Side-chain requirements for a nanobody against a Streptosporangiaceae anti-sigma factor antagonist

A mostly helical surface that mixes small alanines with long, charged side chains poses a chemical problem: a binder must cover the nonpolar patches while leaving nearby polar groups either hydrated or paired. The anti-sigma factor antagonist from Streptosporangiaceae presents such a site. All structures here are computed, and every effect on binding is a judgement drawn from a structure prediction model's assessment of the interface, not a measurement.

Target sequence: MTMLSLTTTDHPAVTVITLDGEIDVLTADHLRQSIDQALARGRSRLVIDAAGLGFCDSGGLHTLIAGQRRATSAGGWLHLAHAHGYLQRLLELTQLIELFPRDPQLERLLRR

Starting nanobody: EVQLVESGGGLVQAGGSLRLSCVASGITISGRSLAWYRQPPGNERDWVATIFNDELTYADSVKGRFTVSRDNAKNTLYLQMNSLEPEDTATYYCWDLNRNIWGQGTLVTVSS

Modelled complex:
């Protein structure tokens, strides 16, 4: 029913996790696992590219917040690229936009 | 309550060895993702090594010299450090990646 595809790319300075599909109760653990795998490789500077993300519920937002906390704790950060739609609305309603600073340089490189 | 307690740090001459321990309480470390980080004096925390779903990964700077192991019966994560160099001087921390919990750290000083 619900599908989420994740692609992880390690660049010299950052790791990009590209999302395609939807985040809900059935798929949020896939996102958490991708973040865990990057952190397990010592990659604590993360970008979540949400250009292909068609839906995100409050559980998906919680997963992003938990990932941001872990990345920051390890000395890095977690940023969002191309947040829009449901995710952008959730960030606005919860007043959490500042937790996920945009990275305009990387957004340009990701062609969205 | 979940706690991680590191021990085994101390003063060692270059070329020497130390084994660090991280004893966990409040969680069972079997099957969990745990990492070693270090913070050199005046610097940020650096990733050292991770055990993730029984897979071991190491930072390039310590490959071949450091080994991570786990004793599930003692609920303890180990870091065996061989061929120590002055650049290995740091406070070493154990991190539960999943719960985002850090130990208090143990100081390793490598003298030339």

Numbering is sequential along each chain and follows no antibody scheme. In the starting model, the nanobody's CDR2 loop lies against target Asp36, Gln37 and Ala40, while CDR3 reaches from that helix to target Arg70, Ser73 and Ala74. Its framework residues Tyr37, Trp47 and Trp102 complete the interface. Every mutation is in the nanobody, and each variant is built on and compared with the incumbent, the best design so far.

1. T50K+F52I+N98V alters both loops. Thr50 rests on target Ala40 and hydrogen-bonds to its backbone, Phe52 covers target Asp36, Gln37 and Ala40, and Asn98 grazes target Asp36 and Arg70. Predicted affinity falls sharply, and no reliable binding pose emerges. A long, charged lysine may fit poorly so near the helix, although its effect cannot be separated from the others.

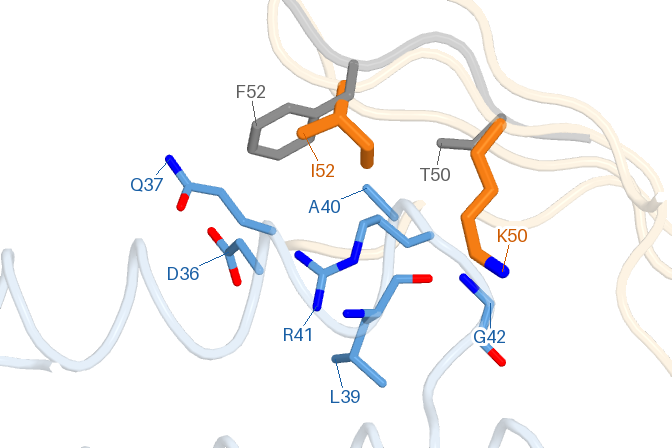
F52I and T50K are overlaid on the earlier pose near target Asp36, Gln37 and Ala40, with old side chains gray, new ones orange and target residues blue. Each close-up shows one of several predicted models, with close polar atoms joined by dashes; a bond that most other predictions lack is treated as absent in the text.

2. T57I replaces a CDR2 threonine that hydrogen-bonds to the backbone of target Ala40. The variant is expected to be a much weaker binder and cannot be placed with confidence. Isoleucine lacks the hydroxyl, and its branched shape may prevent it from making compensating contacts.

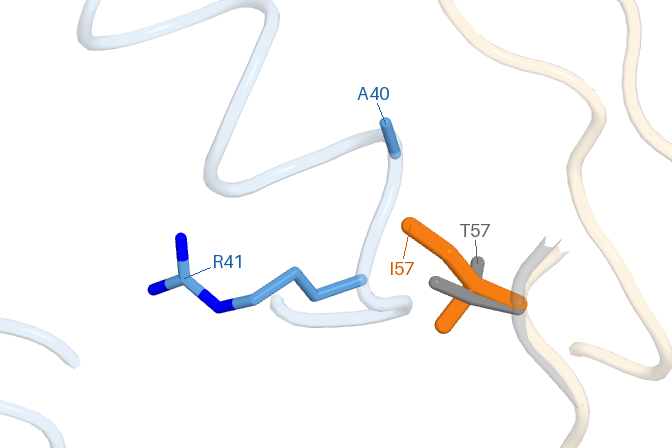
T57I is superimposed on the earlier pose beside target Ala40 and Arg41.

3. F52Y+N53G+L97I changes the ring over target Asp36, Gln37 and Ala40, an asparagine without steady target contact, and a CDR3 leucine. Leu97 touches target Asp36, Leu39 and Ala40, and its backbone hydrogen-bonds to target Arg70. The combination is computed to be highly unfavorable, leaving no dependable pose. Added loop flexibility or altered branching at position 97 could contribute, but neither is isolated.

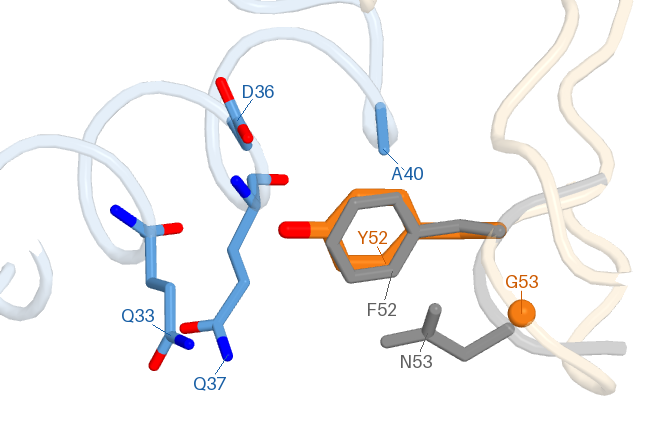
F52Y and N53G appear on the earlier pose with target Gln33, Asp36, Gln37 and Ala40.

4. T57Y+L97M+N100D replaces the threonine bonded to target Ala40, the leucine against target Asp36, Leu39 and Ala40, and an asparagine that contacts target Arg70 and hydrogen-bonds to Ser73. Predicted affinity rises, and this variant becomes the incumbent. Tyr57 trades the hydrogen bond for packing against target Arg41. Met97 retains target Leu39 and Ala40 but loses the Asp36 contact and the backbone bond to Arg70. Asp100 keeps the asparagine's contacts and places a negative charge near target Arg70, a plausible benefit, though the mutations can only be credited together.

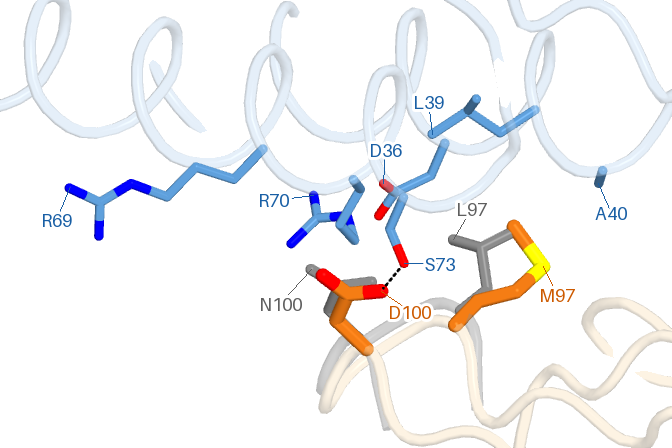
L97M and N100D are shown with target Asp36, Leu39, Ala40, Arg70 and Ser73.

5. D100Y puts an aromatic ring where aspartate meets target Arg70 and Ser73. Predicted binding is far weaker, and the model finds no convincing complex. Tyrosine removes the charge and is probably too large to reproduce the short side chain's hydrogen bond.

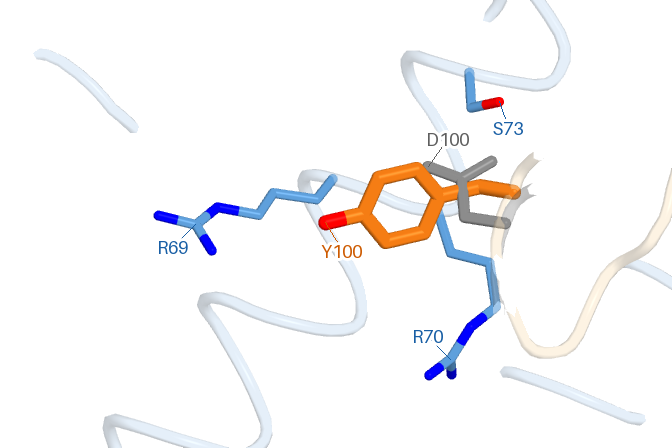
D100Y is shown beside target Arg69, Arg70 and Ser73.

6. D100G removes the same side chain from its place against target Arg70 and Ser73. The mutation is predicted to weaken binding. Gly100 reaches target Ser73 through a backbone hydrogen bond, nanobody Trp95 shifts from target Arg70 to touch and hydrogen-bond to Ser73, and nanobody Trp102 now bonds to that serine's backbone. Nanobody Tyr37 also loses target Ala74. The new bonds apparently fail to repay the lost packing and charge.

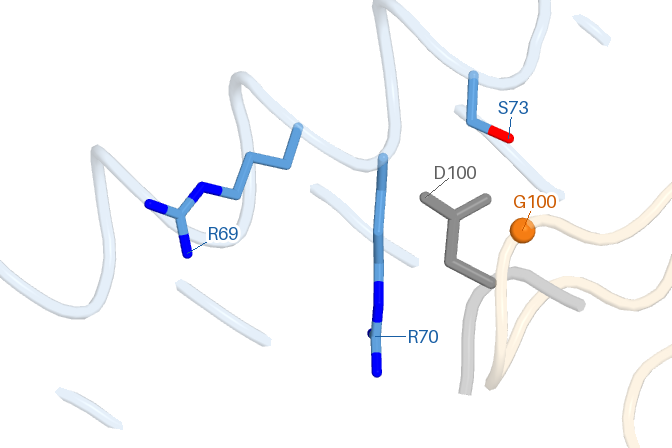
D100G appears with target Arg69, Arg70 and Ser73.

7. F52H+Y57F+W95F exchanges aromatic rings across the interface: Phe52 on target Asp36, Gln37 and Ala40, Tyr57 on target Arg41, and Trp95 on target Arg70 and Ala74. Predicted affinity falls steeply, with no trustworthy pose. Each replacement is smaller, suggesting that aromatic character alone cannot preserve the fit.

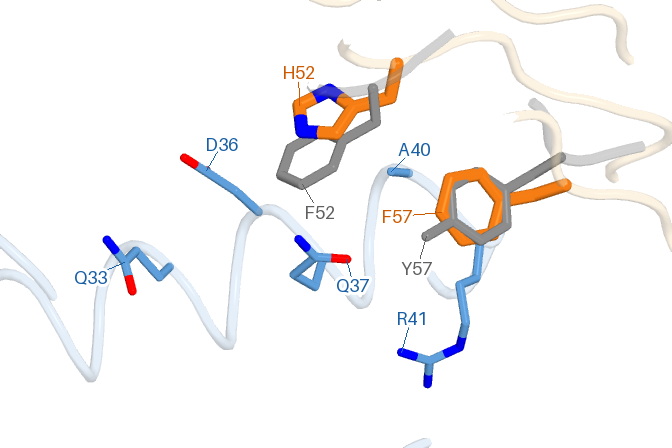
F52H and Y57F are drawn with target Asp36, Gln37, Ala40 and Arg41.

8. N98S shortens a CDR3 residue that only brushes target Arg70. The mutation is computed to be favorable and joins the incumbent. Ser98 makes the same marginal contact, so the contacts do not explain the gain; an effect on loop conformation is possible.

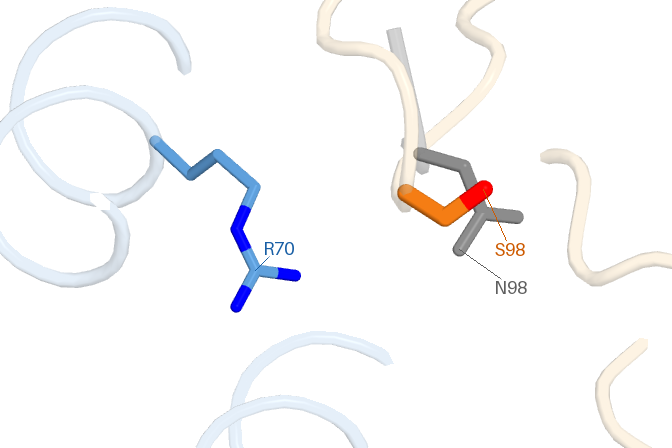
N98S is shown next to target Arg70.

9. F52W+S98G+D100N enlarges the ring over target Asp36, Gln37 and Ala40, removes the serine side chain skimming target Arg70, and neutralizes the aspartate at target Arg70 and Ser73. This variant is expected to be a far weaker binder, and its placement is uncertain. Asn100 is compatible with the starting pose, so tryptophan's bulk or glycine's flexibility may add to any cost of losing the charge.

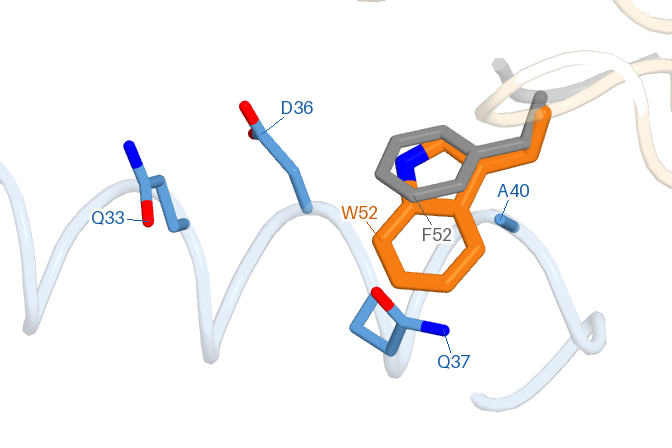
F52W is laid onto the earlier pose near target Gln33, Asp36, Gln37 and Ala40.

10. T50K+F52W+M97L alters residues that converge on target Ala40: Thr50 bonds to its backbone, while Phe52 and Met97 lie against it. The set is predicted to weaken binding greatly, and no reliable contacts can be assigned. Larger side chains at positions 50 and 52 may crowd the helix.

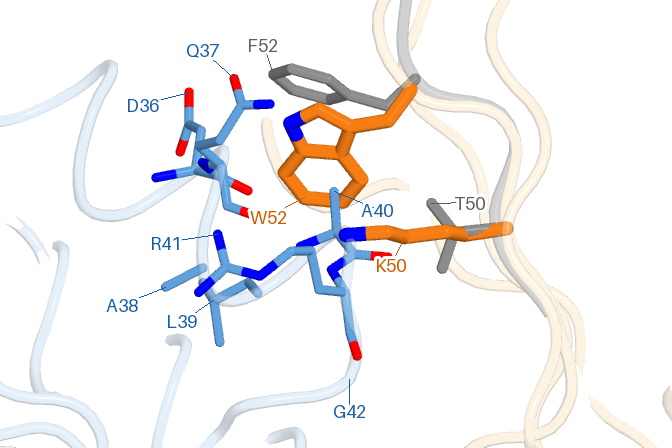
F52W and T50K are overlaid on the earlier pose along target Asp36 through Gly42.

11. F52Y+Y57P+D100V changes Phe52 over target Asp36, Gln37 and Ala40, Tyr57, which in this incumbent touches target Ala40 as well as Arg41, and Asp100 at target Arg70 and Ser73. Predicted binding is much weaker, without a settled pose. Proline could distort the backbone, and valine offers neither charge nor a side-chain hydrogen bond.

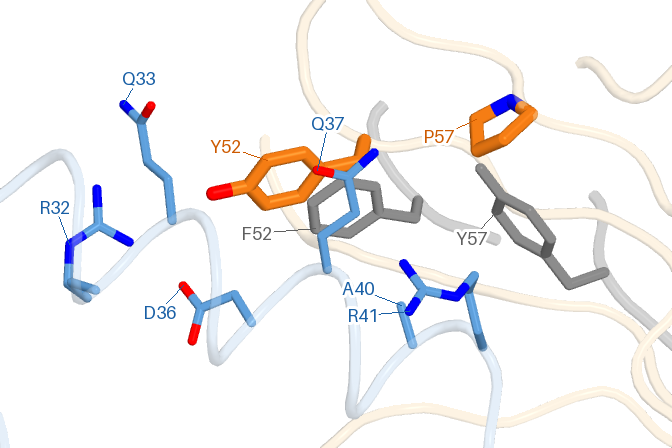
F52Y and Y57P appear with target Asp36, Gln37, Ala40 and Arg41.

12. T50I+F52M+Y57F recasts the CDR2 residues surrounding target Ala40, which together also touch target Asp36, Gln37 and Arg41. The result is computed to be strongly unfavorable, and the complex is poorly defined. Loss of the Thr50 hydrogen bond or of the flat ring at position 52 could be responsible.

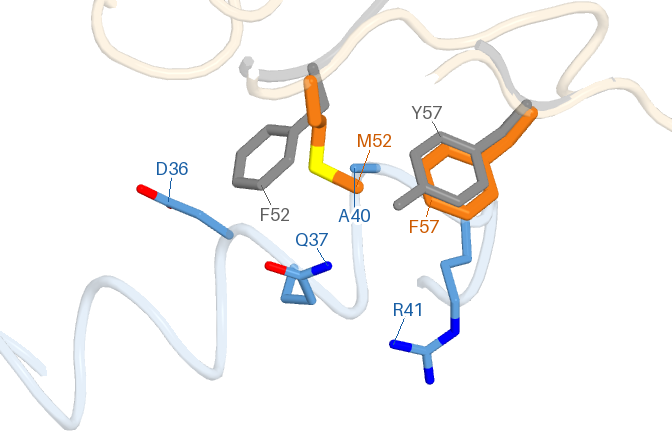
F52M and Y57F are superimposed on the earlier pose with target Asp36, Gln37, Ala40 and Arg41.

13. T50N+Y57G+D100T replaces the threonine bonded to target Ala40, the tyrosine on target Ala40 and Arg41, and the aspartate at target Arg70 and Ser73. Predicted affinity falls markedly, and no credible pose remains. Asparagine and threonine can form hydrogen bonds, but perhaps with unsuitable geometry, while glycine gives up the ring's packing altogether.

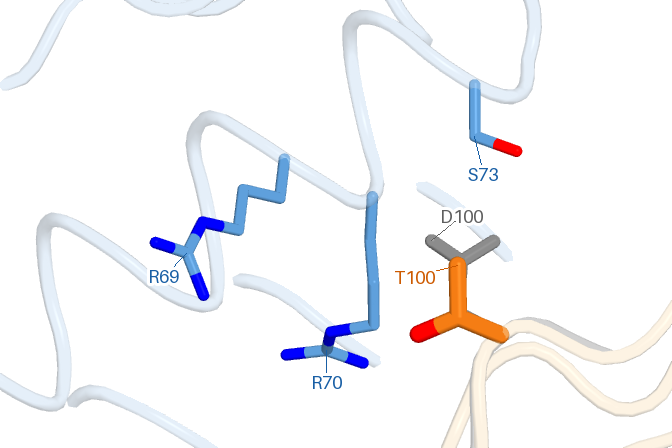
D100T appears on the earlier pose beside target Arg69, Arg70 and Ser73.

14. F52T+Y57W+D100W shrinks the residue over target Asp36, Gln37 and Ala40 while enlarging those facing target Arg41 and Arg70. The variant is expected to be a much weaker binder, with no dependable orientation. Added aromatic surface elsewhere seemingly cannot replace the ring at position 52, and may itself obstruct the approach.

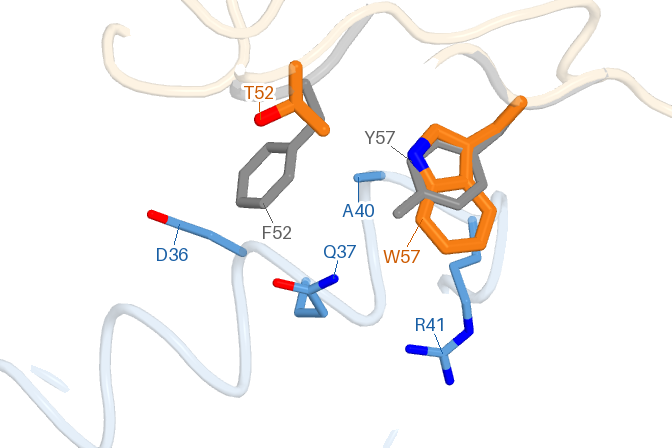
Y57W and F52T are shown with target Asp36, Gln37, Ala40 and Arg41.

15. F52I+Y57F+D100I changes both rings along the target surface from Asp36 to Arg41, together with the aspartate bonded to target Ser73. These mutations are predicted to weaken binding severely, leaving the pose unresolved. As with valine, a branched hydrocarbon at position 100 probably suits its polar neighbors poorly, though the CDR2 changes may also matter.

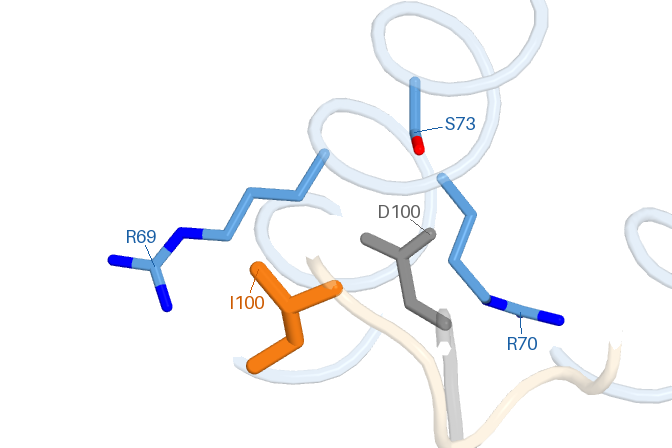
D100I is drawn near target Arg69, Arg70 and Ser73.

16. R32N+F52Y+M97L changes a CDR1 arginine with no persistent target contact, the ring over target Asp36, Gln37 and Ala40, and the methionine on target Leu39 and Ala40. Predicted binding is stronger, and all three mutations are carried forward. Asn32 likewise makes no lasting contact, and Tyr52 keeps the phenylalanine's partners. Leu97 touches target Asp36 and Ala40 and recovers its backbone bond to target Arg70, which may help, although no mutation is isolated. The outcomes of variants 3, 10 and 11, which contain F52Y or M97L, therefore probably reflect the accompanying mutations or background.

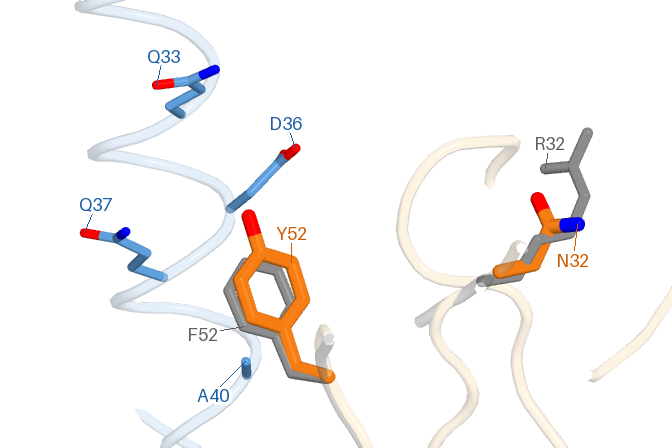
F52Y and R32N are shown with target Gln33, Asp36, Gln37 and Ala40.

17. Y57Q substitutes a flexible amide for the ring lying on target Ala40 and Arg41. Predicted affinity falls, so the incumbent stands. Gln57 still reaches target Arg41 but loses Ala40, suggesting that tyrosine's breadth is useful for spanning both.

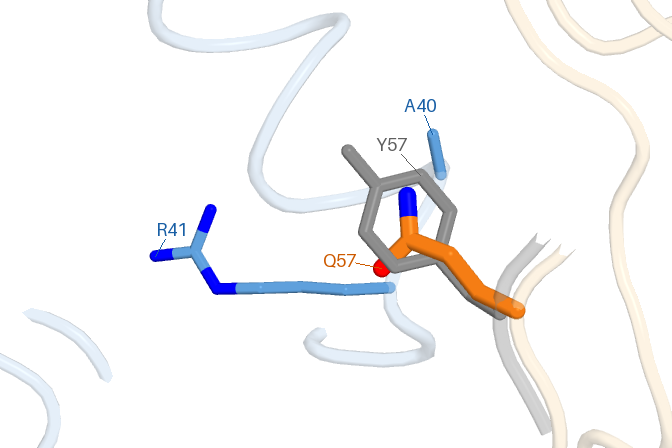
Y57Q appears beside target Ala40 and Arg41.

The best design overall is variant 16, which differs from the start by R32N+F52Y+T57Y+N98S+N100D, position 97 having returned to leucine. Its interface is modelled with confidence, and it is expected to be a far stronger binder than the starting nanobody.

Final sequence: EVQLVESGGGLVQAGGSLRLSCVASGITISGNSLAWYRQPPGNERDWVATIYNDELYYADSVKGRFTVSRDNAKNTLYLQMNSLEPEDTATYYCWDLSRDIWGQGTLVTVSS

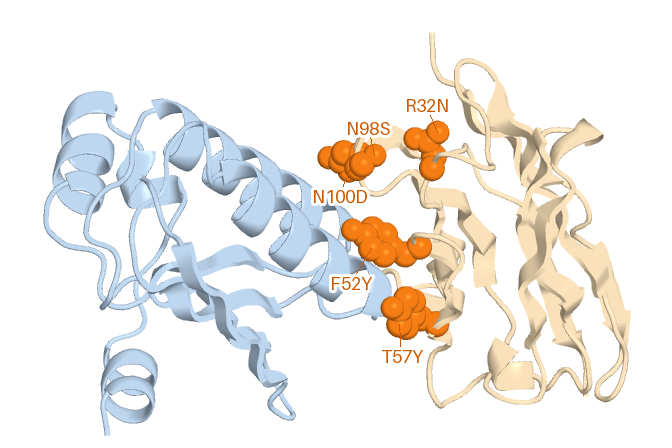
The whole final complex shows the target in pale blue and the nanobody in pale orange, with side chains that differ from the start as orange spheres.

The predictions favor a binder that closely surrounds target Ala40. Nanobody Thr50 supplies a small hydrogen-bonding side chain for its backbone, tyrosine or phenylalanine at position 52 extends over target Asp36 and Gln37, and Tyr57 bridges to target Arg41. Leucine or methionine at position 97 completes this cluster. At target Arg70 and Ser73, the predictions favor a short, acidic hydrogen-bond acceptor, Asp100, with serine preferred to asparagine at nearby position 98. Nanobody Trp95 covers target Arg70 and Ala74, while framework Tyr37, Trp47 and Trp102 provide contacts whose importance is untested.

Single mutations argue against isoleucine or glutamine at position 57 and against tyrosine or glycine at position 100. Replacing Thr50 or Trp95, or putting anything tried other than phenylalanine or tyrosine at position 52, also accompanies much weaker predicted binding, but those warnings are less certain because they rest on combined mutations.